Side-chain recognition between a minibinder and WRAP73

The starting design was a helical minibinder of 90 residues that laid its second and third helices across a patch of strands and loops on the WD repeat-containing protein WRAP73 from Aculeata. None of these binders was made or assayed; all structures and outcomes were computed.

Target sequence, possibly one domain of the protein: MSSEVENDLIRVNNQLCDFSRDGRFFATAYQTNLTIRDYKKFDTIHSFVFPDIIEYIEWSRNSEYILCANIKKAIVQVYSIRYPEWKYKLTEGSAGLESVTWSPDSKYFLTLSDFNIQICIWSLENQSVTHIQNVKSSFNKLYFTPDGNKLAVVVSIEGNDNIEIYKTDTWKLSKVSSLIQII

Starting binder: MSYEEQLAEILERASAKLENLKRLMRENAGGGPEAIREVSSLIAEAIREFEEAVERAEEAPKELKRKVKEEFREKLGELAEEWRAFEASQ

Predicted complex (target, then binder):
Amino acid sequence: MSSEVENDLIRVNNQLCDFSRDGRFFATAYQTNLTIRDYKKFDTIHSFVFPDIIEYIEWSRNSEYILCANIKKAIVQVYSIRYPEWKYKLTEGSAGLESVTWSPDSKYFLTLSDFNIQICIWSLENQSVTHIQNVKSSFNKLYFTPDGNKLAVVVSIEGNDNIEIYKTDTWKLSKVSSLIQII
Amino acid sequence: MSYEEQLAEILERASAKLENLKRLMRENAGGGPEAIREVSSLIAEAIREFEEAVERAEEAPKELKRKVKEEFREKLGELAEEWRAFEASQ
């Protein structure tokens, strides 16, 4: 299965600037400070203080949220442009955060743990967490379909590699396909 | 140096930095995570220089203030397009 997403999570989690998809905003990070600008008005519209050095920022695809992370220390916070006093903090201890990114619909962010080889799906709306277990660590990539409605994950169960397909609105497993490369 | 000359110098310096960044992004297509981090940091630095120019322009005559803001908007648009292409090339 070829990758249909632009980036490996690991390879993307170093960026310190990002442009919102709707063309309204530009974000930059410097040390602990995240600055949001509206480049039509040429003004800083928000400044956020992150609790540690910022290593990664990413706009949600709907341009309403910005994710800010320190991967090494497993710190993730999400800020809202519309409601600047609101924030979402990653509240469960991740045993070693390896990577983080948005779901295509901007309703969830996904974290990859480097010890448990699992993906955690964090809901902004209801504060729930869903887990995908047994992710194959050597080939650990997130593959969203182009329409964003499904996520494909390679898992290893009892020595067999499988592709699990999850619906991104419920995060329920909808299909399992064997890679059948036991040989 | 006059106020207007100081502002023009800052804007020219920031514009030159942005042109160098566009070239750097094209030269480092496929450079991976290290290239992404280095380039994004340099972009943030260049934007801070444009911020300085906009702040200094607050006291400028109307035509100069508008000119500075138009330049800033144009350069940000160019940069956003180039960044998206660079990010996609990684």
């Amino acid at each position: 299965m070829s990758s249909e997403v632009e980036n490996d999570l690991i390879r993307v989690n170093n960026q310190l600037c990002d442009f919102s998809r709707d063309g309204r905003f530009f974000a930059t990070a410097y040390q602990t400070n995240l600055t949001i600008r509206d480049y039509k008005k040429f003004d800083t519209i928000h400044s956020f203080v992150f609790p540690d050095i910022i290593e990664y920022i990413e706009w949600s695809r709907n341009s309403e949220y910005i994710l800010c992370a320190n991967i090494k220390k497993a710190i993730v916070q999400v800020y809202s442009i519309r409601y600047p006093e609101w924030k979402y903090k990653l509240t469960e201890g991740s045993a070693g955060l390896e990577s983080v990114t948005w779901s295509p619909d901007s309703k969830y962010f996904l974290t990859l743990s480097d010890f448990n080889i699992q993906i955690c799906i964090w809901s902004l709306e209801n504060q729930s967490v869903t887990h995908i277990q047994n992710v194959k660590s050597s080939f650990n990539k997130l593959y969203f379909t182009p329409d964003g409605n499904k996520l494909a994950v390679v898992v290893s169960i009892e020595g067999n590699d499988n592709i699990e397909i999850y619906k991104t609105d419920t995060w329920k497993l909808s299909k399992v396909s064997s890679l059948i490369q036991i040989i | 140096m006059s106020y207007e000359e100081q502002l023009a110098e800052i804007l020219e310096r920031a514009s030159a930095k942005l042109e160098n960044l566009k070239r750097l992004m094209r030269e480092n297509a496929g450079g991976g995570p290290e290239a992404i981090r280095e380039v994004s940091s340099l972009i943030a630095e260049a934007i801070r220089e444009f911020e300085e120019a906009v702040e200094r322009a607050e006291e400028a005559p109307k035509e100069l203030k508008r000119k500075v803001k138009e330049e800033f908007r144009e350069k940000l648009g160019e940069l956003a397009e180039e960044w998206r292409a660079f990010e996609a090339s990684q």

Along binder helix 2, Ser40 hydrogen-bonded to the backbone of target Leu16, while Ile43, Ala44 and Ile47 rested on target Cys17, Thr28 and Phe26, respectively. Binder Glu51 formed a salt bridge with target Arg37. From helix 3, Phe72 and Arg73 met target Phe42, Leu76 lay against target Phe26 and Tyr39, and Leu79, Ala80 and Trp83 gathered around target Phe19. Binder Arg84 bonded to the backbone of target Ser20, and binder Glu87 sat near target Asp18. This design served as the initial running best.

The first mutant was L11E/I47E/K69L/E87K, and its modelled interface deteriorated. It could not be placed reliably on the target, so its new contacts were unknown. Binder Ile47 had covered target Phe26, and burying a carboxylate against that ring would plausibly be costly, but the four edits could not be judged separately.

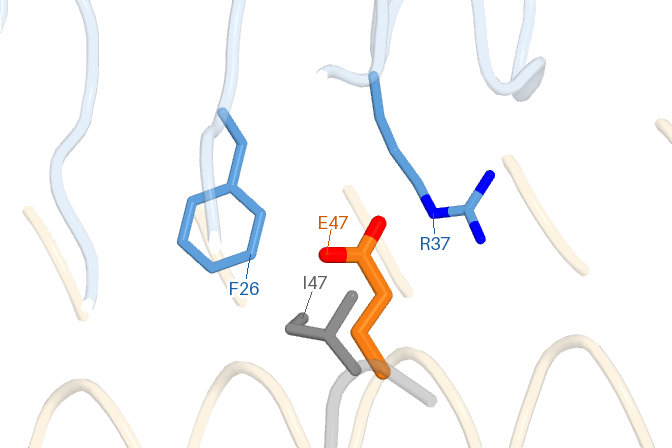
I47E overlaid on the earlier pose near target Phe26 and Arg37, with the old side chain gray, the new one orange and target residues blue. Throughout, dashed lines are the polar contacts of just the one model drawn; the text goes by what most predictions agree on, which may be fewer bonds.

R37Y/I43M left the modelled interface essentially unchanged. Binder Tyr37 lay against target Asn14 as the arginine had, and Met43 kept the contact with target Cys17 while extending to Phe19. Elsewhere, binder Ile36, Ser40 and Trp83 lost some packing. Gains and losses may have cancelled, and the starting design remained the running best.

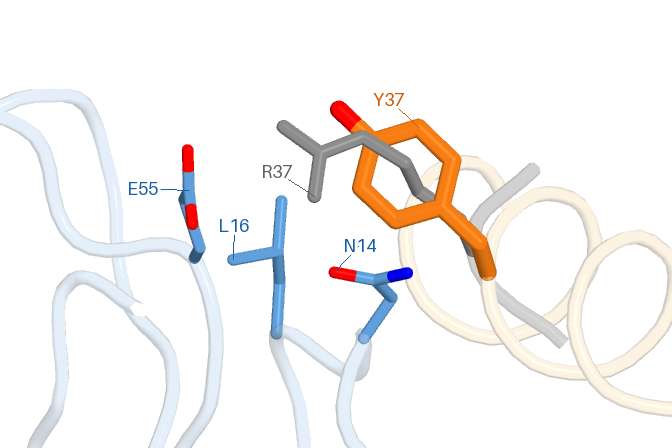
R37Y beside target Asn14, Leu16 and Glu55.

With P33Y/A44L/E51Y/F72Y, the modelled interface deteriorated. No dependable binding arrangement emerged. Every edit added bulk: leucine may have crowded the space between binder Ala44 and target Thr28, and tyrosine at 51 removed the charge that had paired with target Arg37. Either could have contributed, and the set was dropped.

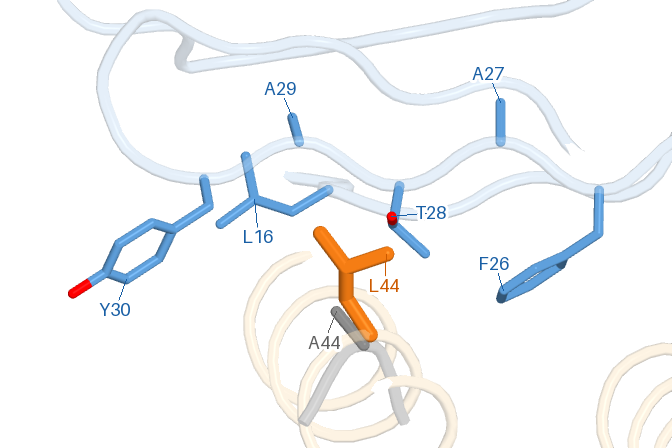
A44L overlaid on the earlier pose, with target Leu16, Phe26, Thr28 and Tyr30.

The single edit I43W also made the modelled interface deteriorate, leaving the binder's position uncertain. Binder Ile43 had sat on target Cys17. Since flexible methionine had been accommodated here, the likely difficulty was the breadth and rigidity of the indole ring. Isoleucine stayed.

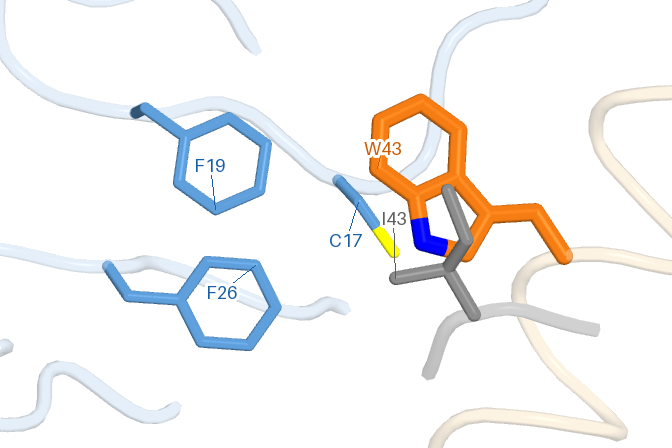
I43W among target Cys17, Phe19 and Phe26.

With R37N/E87K, the modelled interface improved. Binder Glu87 had faced the like charge of target Asp18, whereas Lys87 formed a salt bridge with it, turning a probable repulsion into an attraction. Binder Asn37 stayed against target Asn14 and added a hydrogen bond to its backbone, while binder Phe50 and Glu51 came into contact with target Phe42. This comparison alone could not divide the credit. Both edits entered the running best.

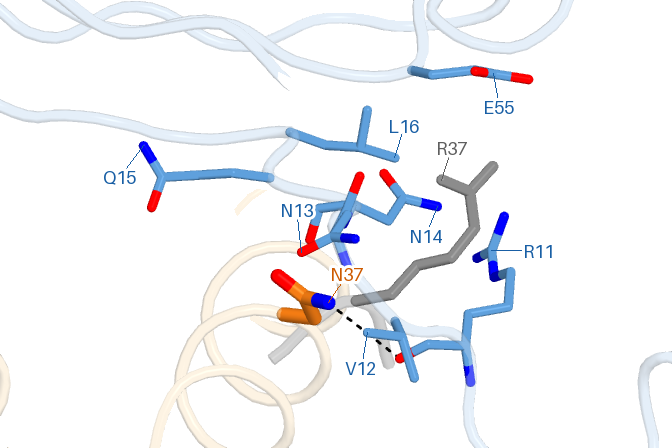
R37N with target residues Arg11 through Leu16 and Glu55.

E51Y/W83V caused the modelled interface to deteriorate sharply, and no trustworthy placement was found. Binder Glu51 had paired with target Arg37 and leaned on Phe42, while Trp83 had covered target Phe19. Tyrosine cannot supply that ion pair, and valine offers far less surface than tryptophan, so separate parts of the interface may have suffered together. Neither edit was kept.

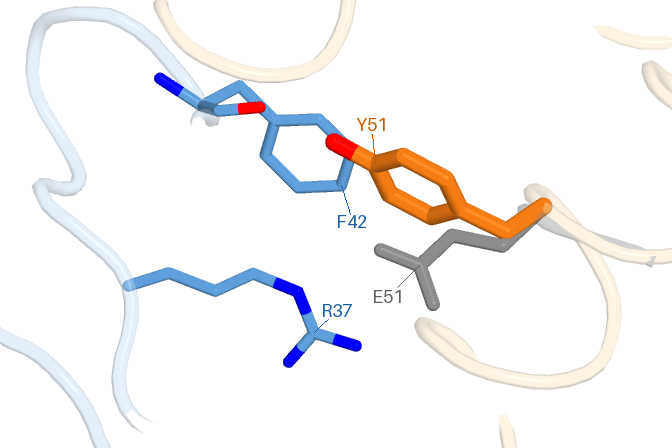
E51Y overlaid on the earlier pose beside target Arg37 and Phe42.

The mutant S40Y/R73M/A80L/K87D likewise showed a large deterioration, with no well-defined complex. Binder Ser40 and Arg73 had bonded to the backbone of target Leu16 and Lys40, respectively, and Ala80 had fitted against target Phe19. The edits enlarged the small residues, removed the arginine's hydrogen-bond donors and put a negative charge back at the position facing target Asp18. Any of these might have hurt, and the running best stood.

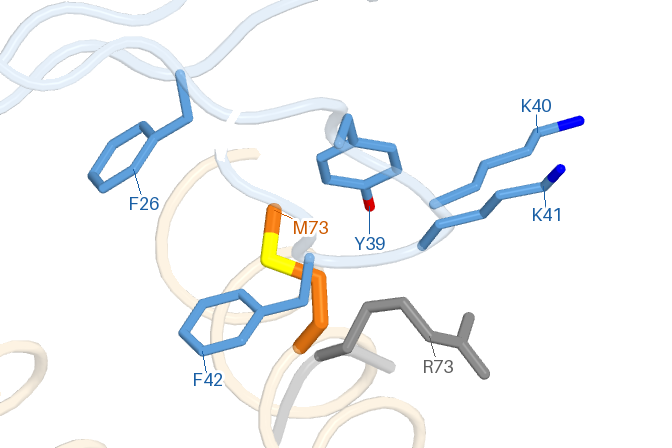
R73M with target Phe26 and residues Tyr39 through Phe42.

For N37Y/S40Y/S41F/R84M, the modelled interface again deteriorated severely and the binding geometry was unresolved. Binder Asn37, Ser40 and Arg84 had all hydrogen-bonded to target backbone, at Asn14, Leu16 and Ser20. Aromatic rings in place of short polar groups may have held helix 2 away from the target, and methionine could not reproduce the arginine's side-chain bonding. These edits were discarded.

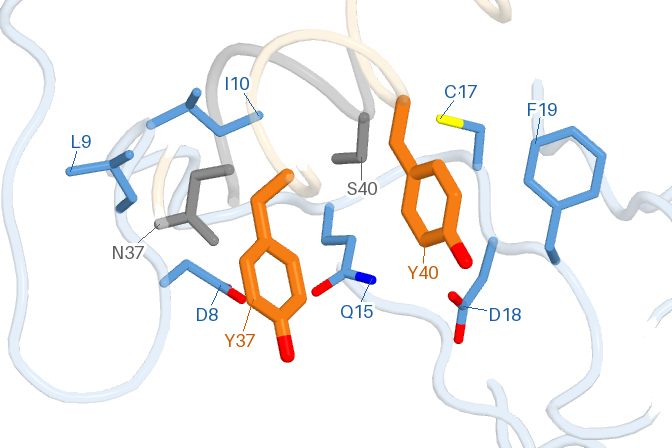
S40Y and N37Y with target residues including Ile10, Gln15, Cys17 and Phe19.

Under N37R/A44G, the modelled interface deteriorated and the binder shifted. Binder Arg37 gave up the asparagine's bond to target Asn14 and only grazed target Glu55. Gly44 made a backbone hydrogen bond to target Gln15 but lacked the methyl group that had rested on Leu16 and Thr28. Binder Ser40 moved its bond from target Leu16 to Cys17, and binder Arg48 left target Tyr30. The pair was not carried forward.

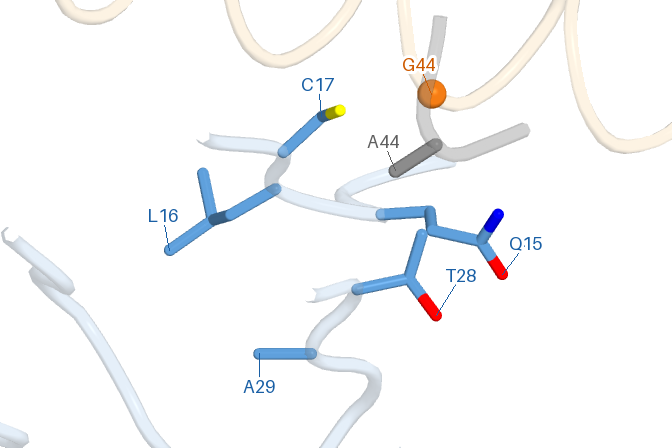
A44G near target Gln15, Leu16, Cys17 and Thr28.

N37R alone improved the modelled interface greatly and gave the new running best. The arginine's own contacts did not explain this, since it left target Asn14 and merely brushed Leu16 and Glu55. The gain may have come from its neighbours: binder Ser40 exchanged its bond to target Leu16 for bonding to the backbone of Cys17, including a main-chain to main-chain link, and Ser41 bonded to the backbone of target Gln15.

This result also clarified earlier mutants. The preceding one differed only by A44G, so glycine had been the liability, perhaps through lost packing and a less stable helix. The running best also now differed from the start only by E87K, which showed that the charge reversal opposite target Asp18 was favorable by itself in the predictions.

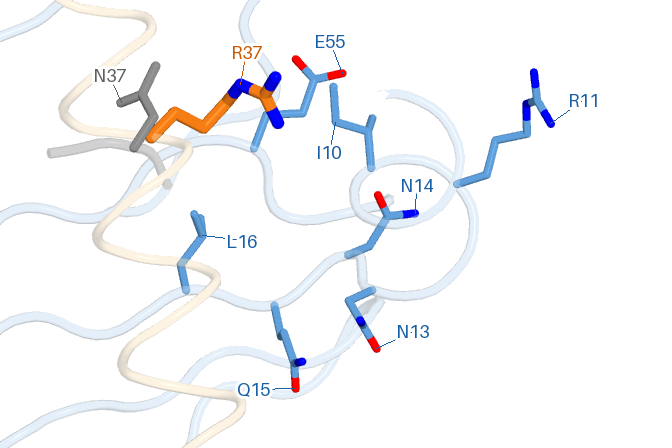
N37R with target residues including Asn14, Gln15, Leu16 and Glu55.

The modelled interface of I36L/A57L/R73S/R84H improved on the running best. Binder Arg84 had by now been only loosely in touch with the target, whereas His84 lay against target Phe19 and Arg21 and bonded to the backbone of Ser20. A mostly neutral ring plausibly suited those aromatic and cationic neighbours better. Binder Ser73 kept a bond to the backbone of target Tyr39 while giving up the arginine's contacts with Lys40 and Phe42. Binder Lys69 settled on target Phe42, and Leu79 on target Phe19. Positions 36 and 57 had no persistent target contact before or after. No edit was isolated, and all four were carried forward.

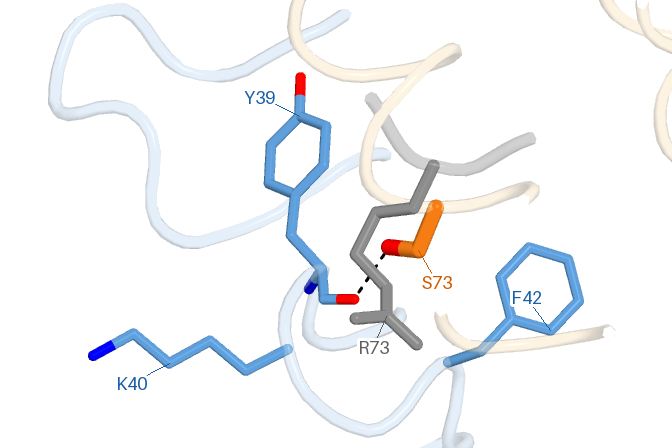
R73S beside target Tyr39, Lys40 and Phe42.

A44G/G77K/W83F/H84R made the modelled interface deteriorate. Binder Gly44 lost the alanine's packing against target Gln15 and Leu16. Phe83 still met target Phe19 but could not donate the tryptophan's hydrogen bond to Asp18, and Arg84 placed a positive charge beside target Arg21. Binder Lys77 gained contact with target Tyr39, apparently too little to compensate. The running best was retained.

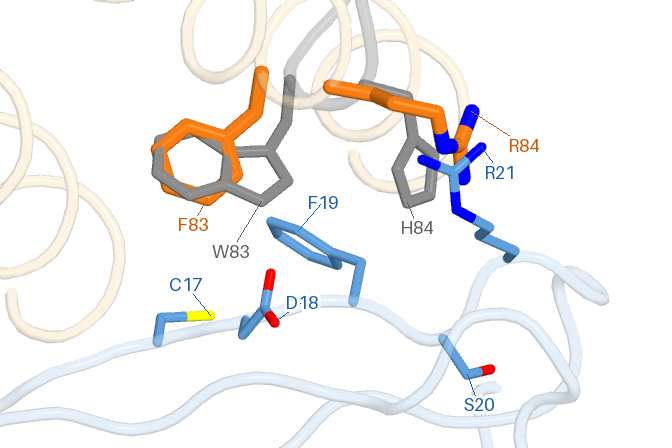
H84R and W83F with target residues Cys17 through Arg21.

With S73T/L76A, the modelled interface deteriorated steeply. Binder Thr73 preserved the bond to the backbone of target Tyr39 and added packing against Tyr39 and Phe42. Ala76, however, scarcely reached target Phe19, where leucine had spanned both Phe19 and Phe26. Loss of that hydrophobic bridge was the likelier cause, although the edits were not examined apart. Neither was adopted.

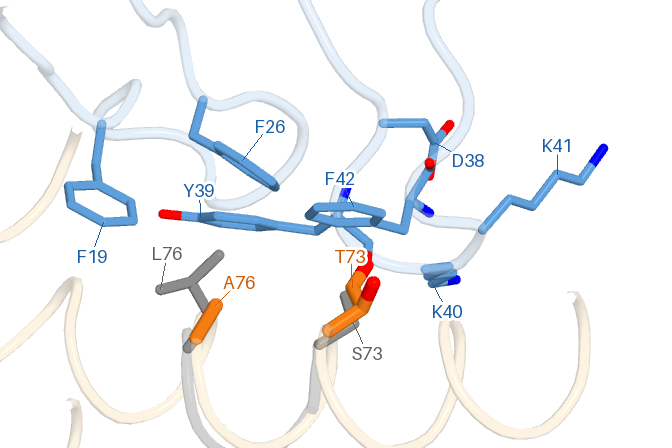
S73T and L76A with target Phe19, Phe26, Tyr39 and Phe42.

After E38L/L79A, the modelled interface held about level. Binder position 38 made no lasting target contact with either side chain. Ala79 lost the leucine's contact with target Phe19, which suggested that this contact was dispensable, perhaps because other binder residues surrounded the same ring. The running best did not change.

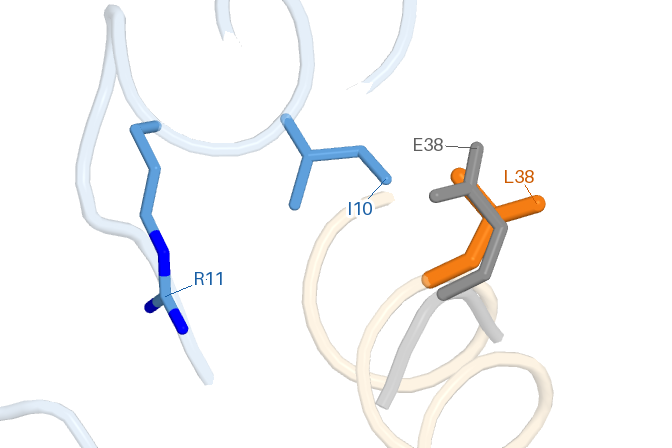
E38L with target Ile10 and Arg11.

E38Y/E51W/S73D/A80M brought a large deterioration of the modelled interface, and the binder could not be positioned with any certainty. Binder Trp51 removed the charge that paired with target Arg37. Asp73 lacked the hydroxyl with which serine had probably bonded to the backbone of target Tyr39, and Met80 needed more room than alanine against target Phe19. Their individual shares were unknown, and none was kept.

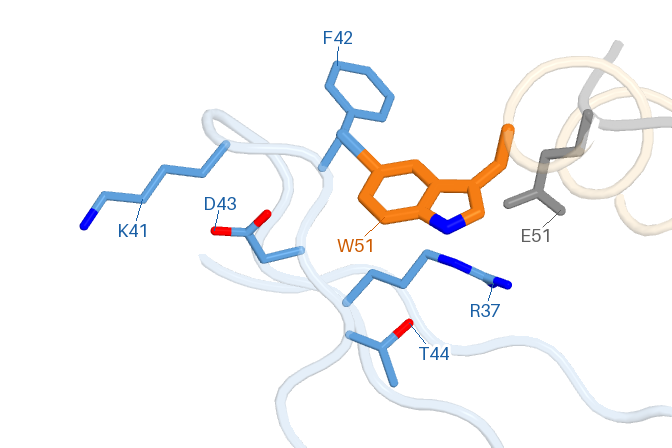
E51W near target Arg37 and residues Lys41 through Thr44.

The best design overall was therefore the starting sequence with I36L/A57L/R73S/R84H/E87K. Its interface was confidently predicted and greatly improved over the start.

Final binder: MSYEEQLAEILERASAKLENLKRLMRENAGGGPEALREVSSLIAEAIREFEEAVERLEEAPKELKRKVKEEFSEKLGELAEEWHAFKASQ

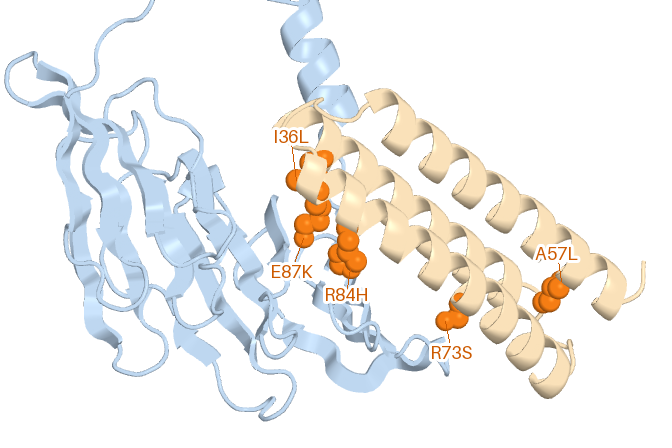
The whole final complex, with the target pale blue, the binder pale orange and side chains that differ from the start as orange spheres.

The predictions favored a binder that covered target Phe19, Phe26 and Phe42 with well-fitted nonpolar side chains. In the best design, binder Ile43, Ile47, Phe72, Leu76, Ala80 and Trp83 supplied most of that surface. Position 76 appeared to need the reach of leucine, and position 43 accepted isoleucine or methionine but not tryptophan, whereas Leu79 could be shortened. Where helix 2 approached target Gln15 to Cys17, the favored binder residues were small: serines at 40 and 41 for hydrogen bonds to the target backbone, and alanine rather than glycine at 44. Arginine was preferred to asparagine at binder position 37, despite making little direct contact.

Around this core, the predictions favored complementary polar groups, most clearly binder Lys87 opposite target Asp18. Binder Glu51 against target Arg37, His84 beside target Arg21 and a hydrogen-bond donor at 73 for the backbone of target Tyr39 fitted the same pattern, though the evidence for them came from combined edits. The changes to avoid were those that accompanied poorer modelled interfaces: like charges facing target Asp18 or Arg21, an acid against target Phe26, aromatic replacements for binder Glu51, and added bulk at binder positions 40, 41, 44 and 80.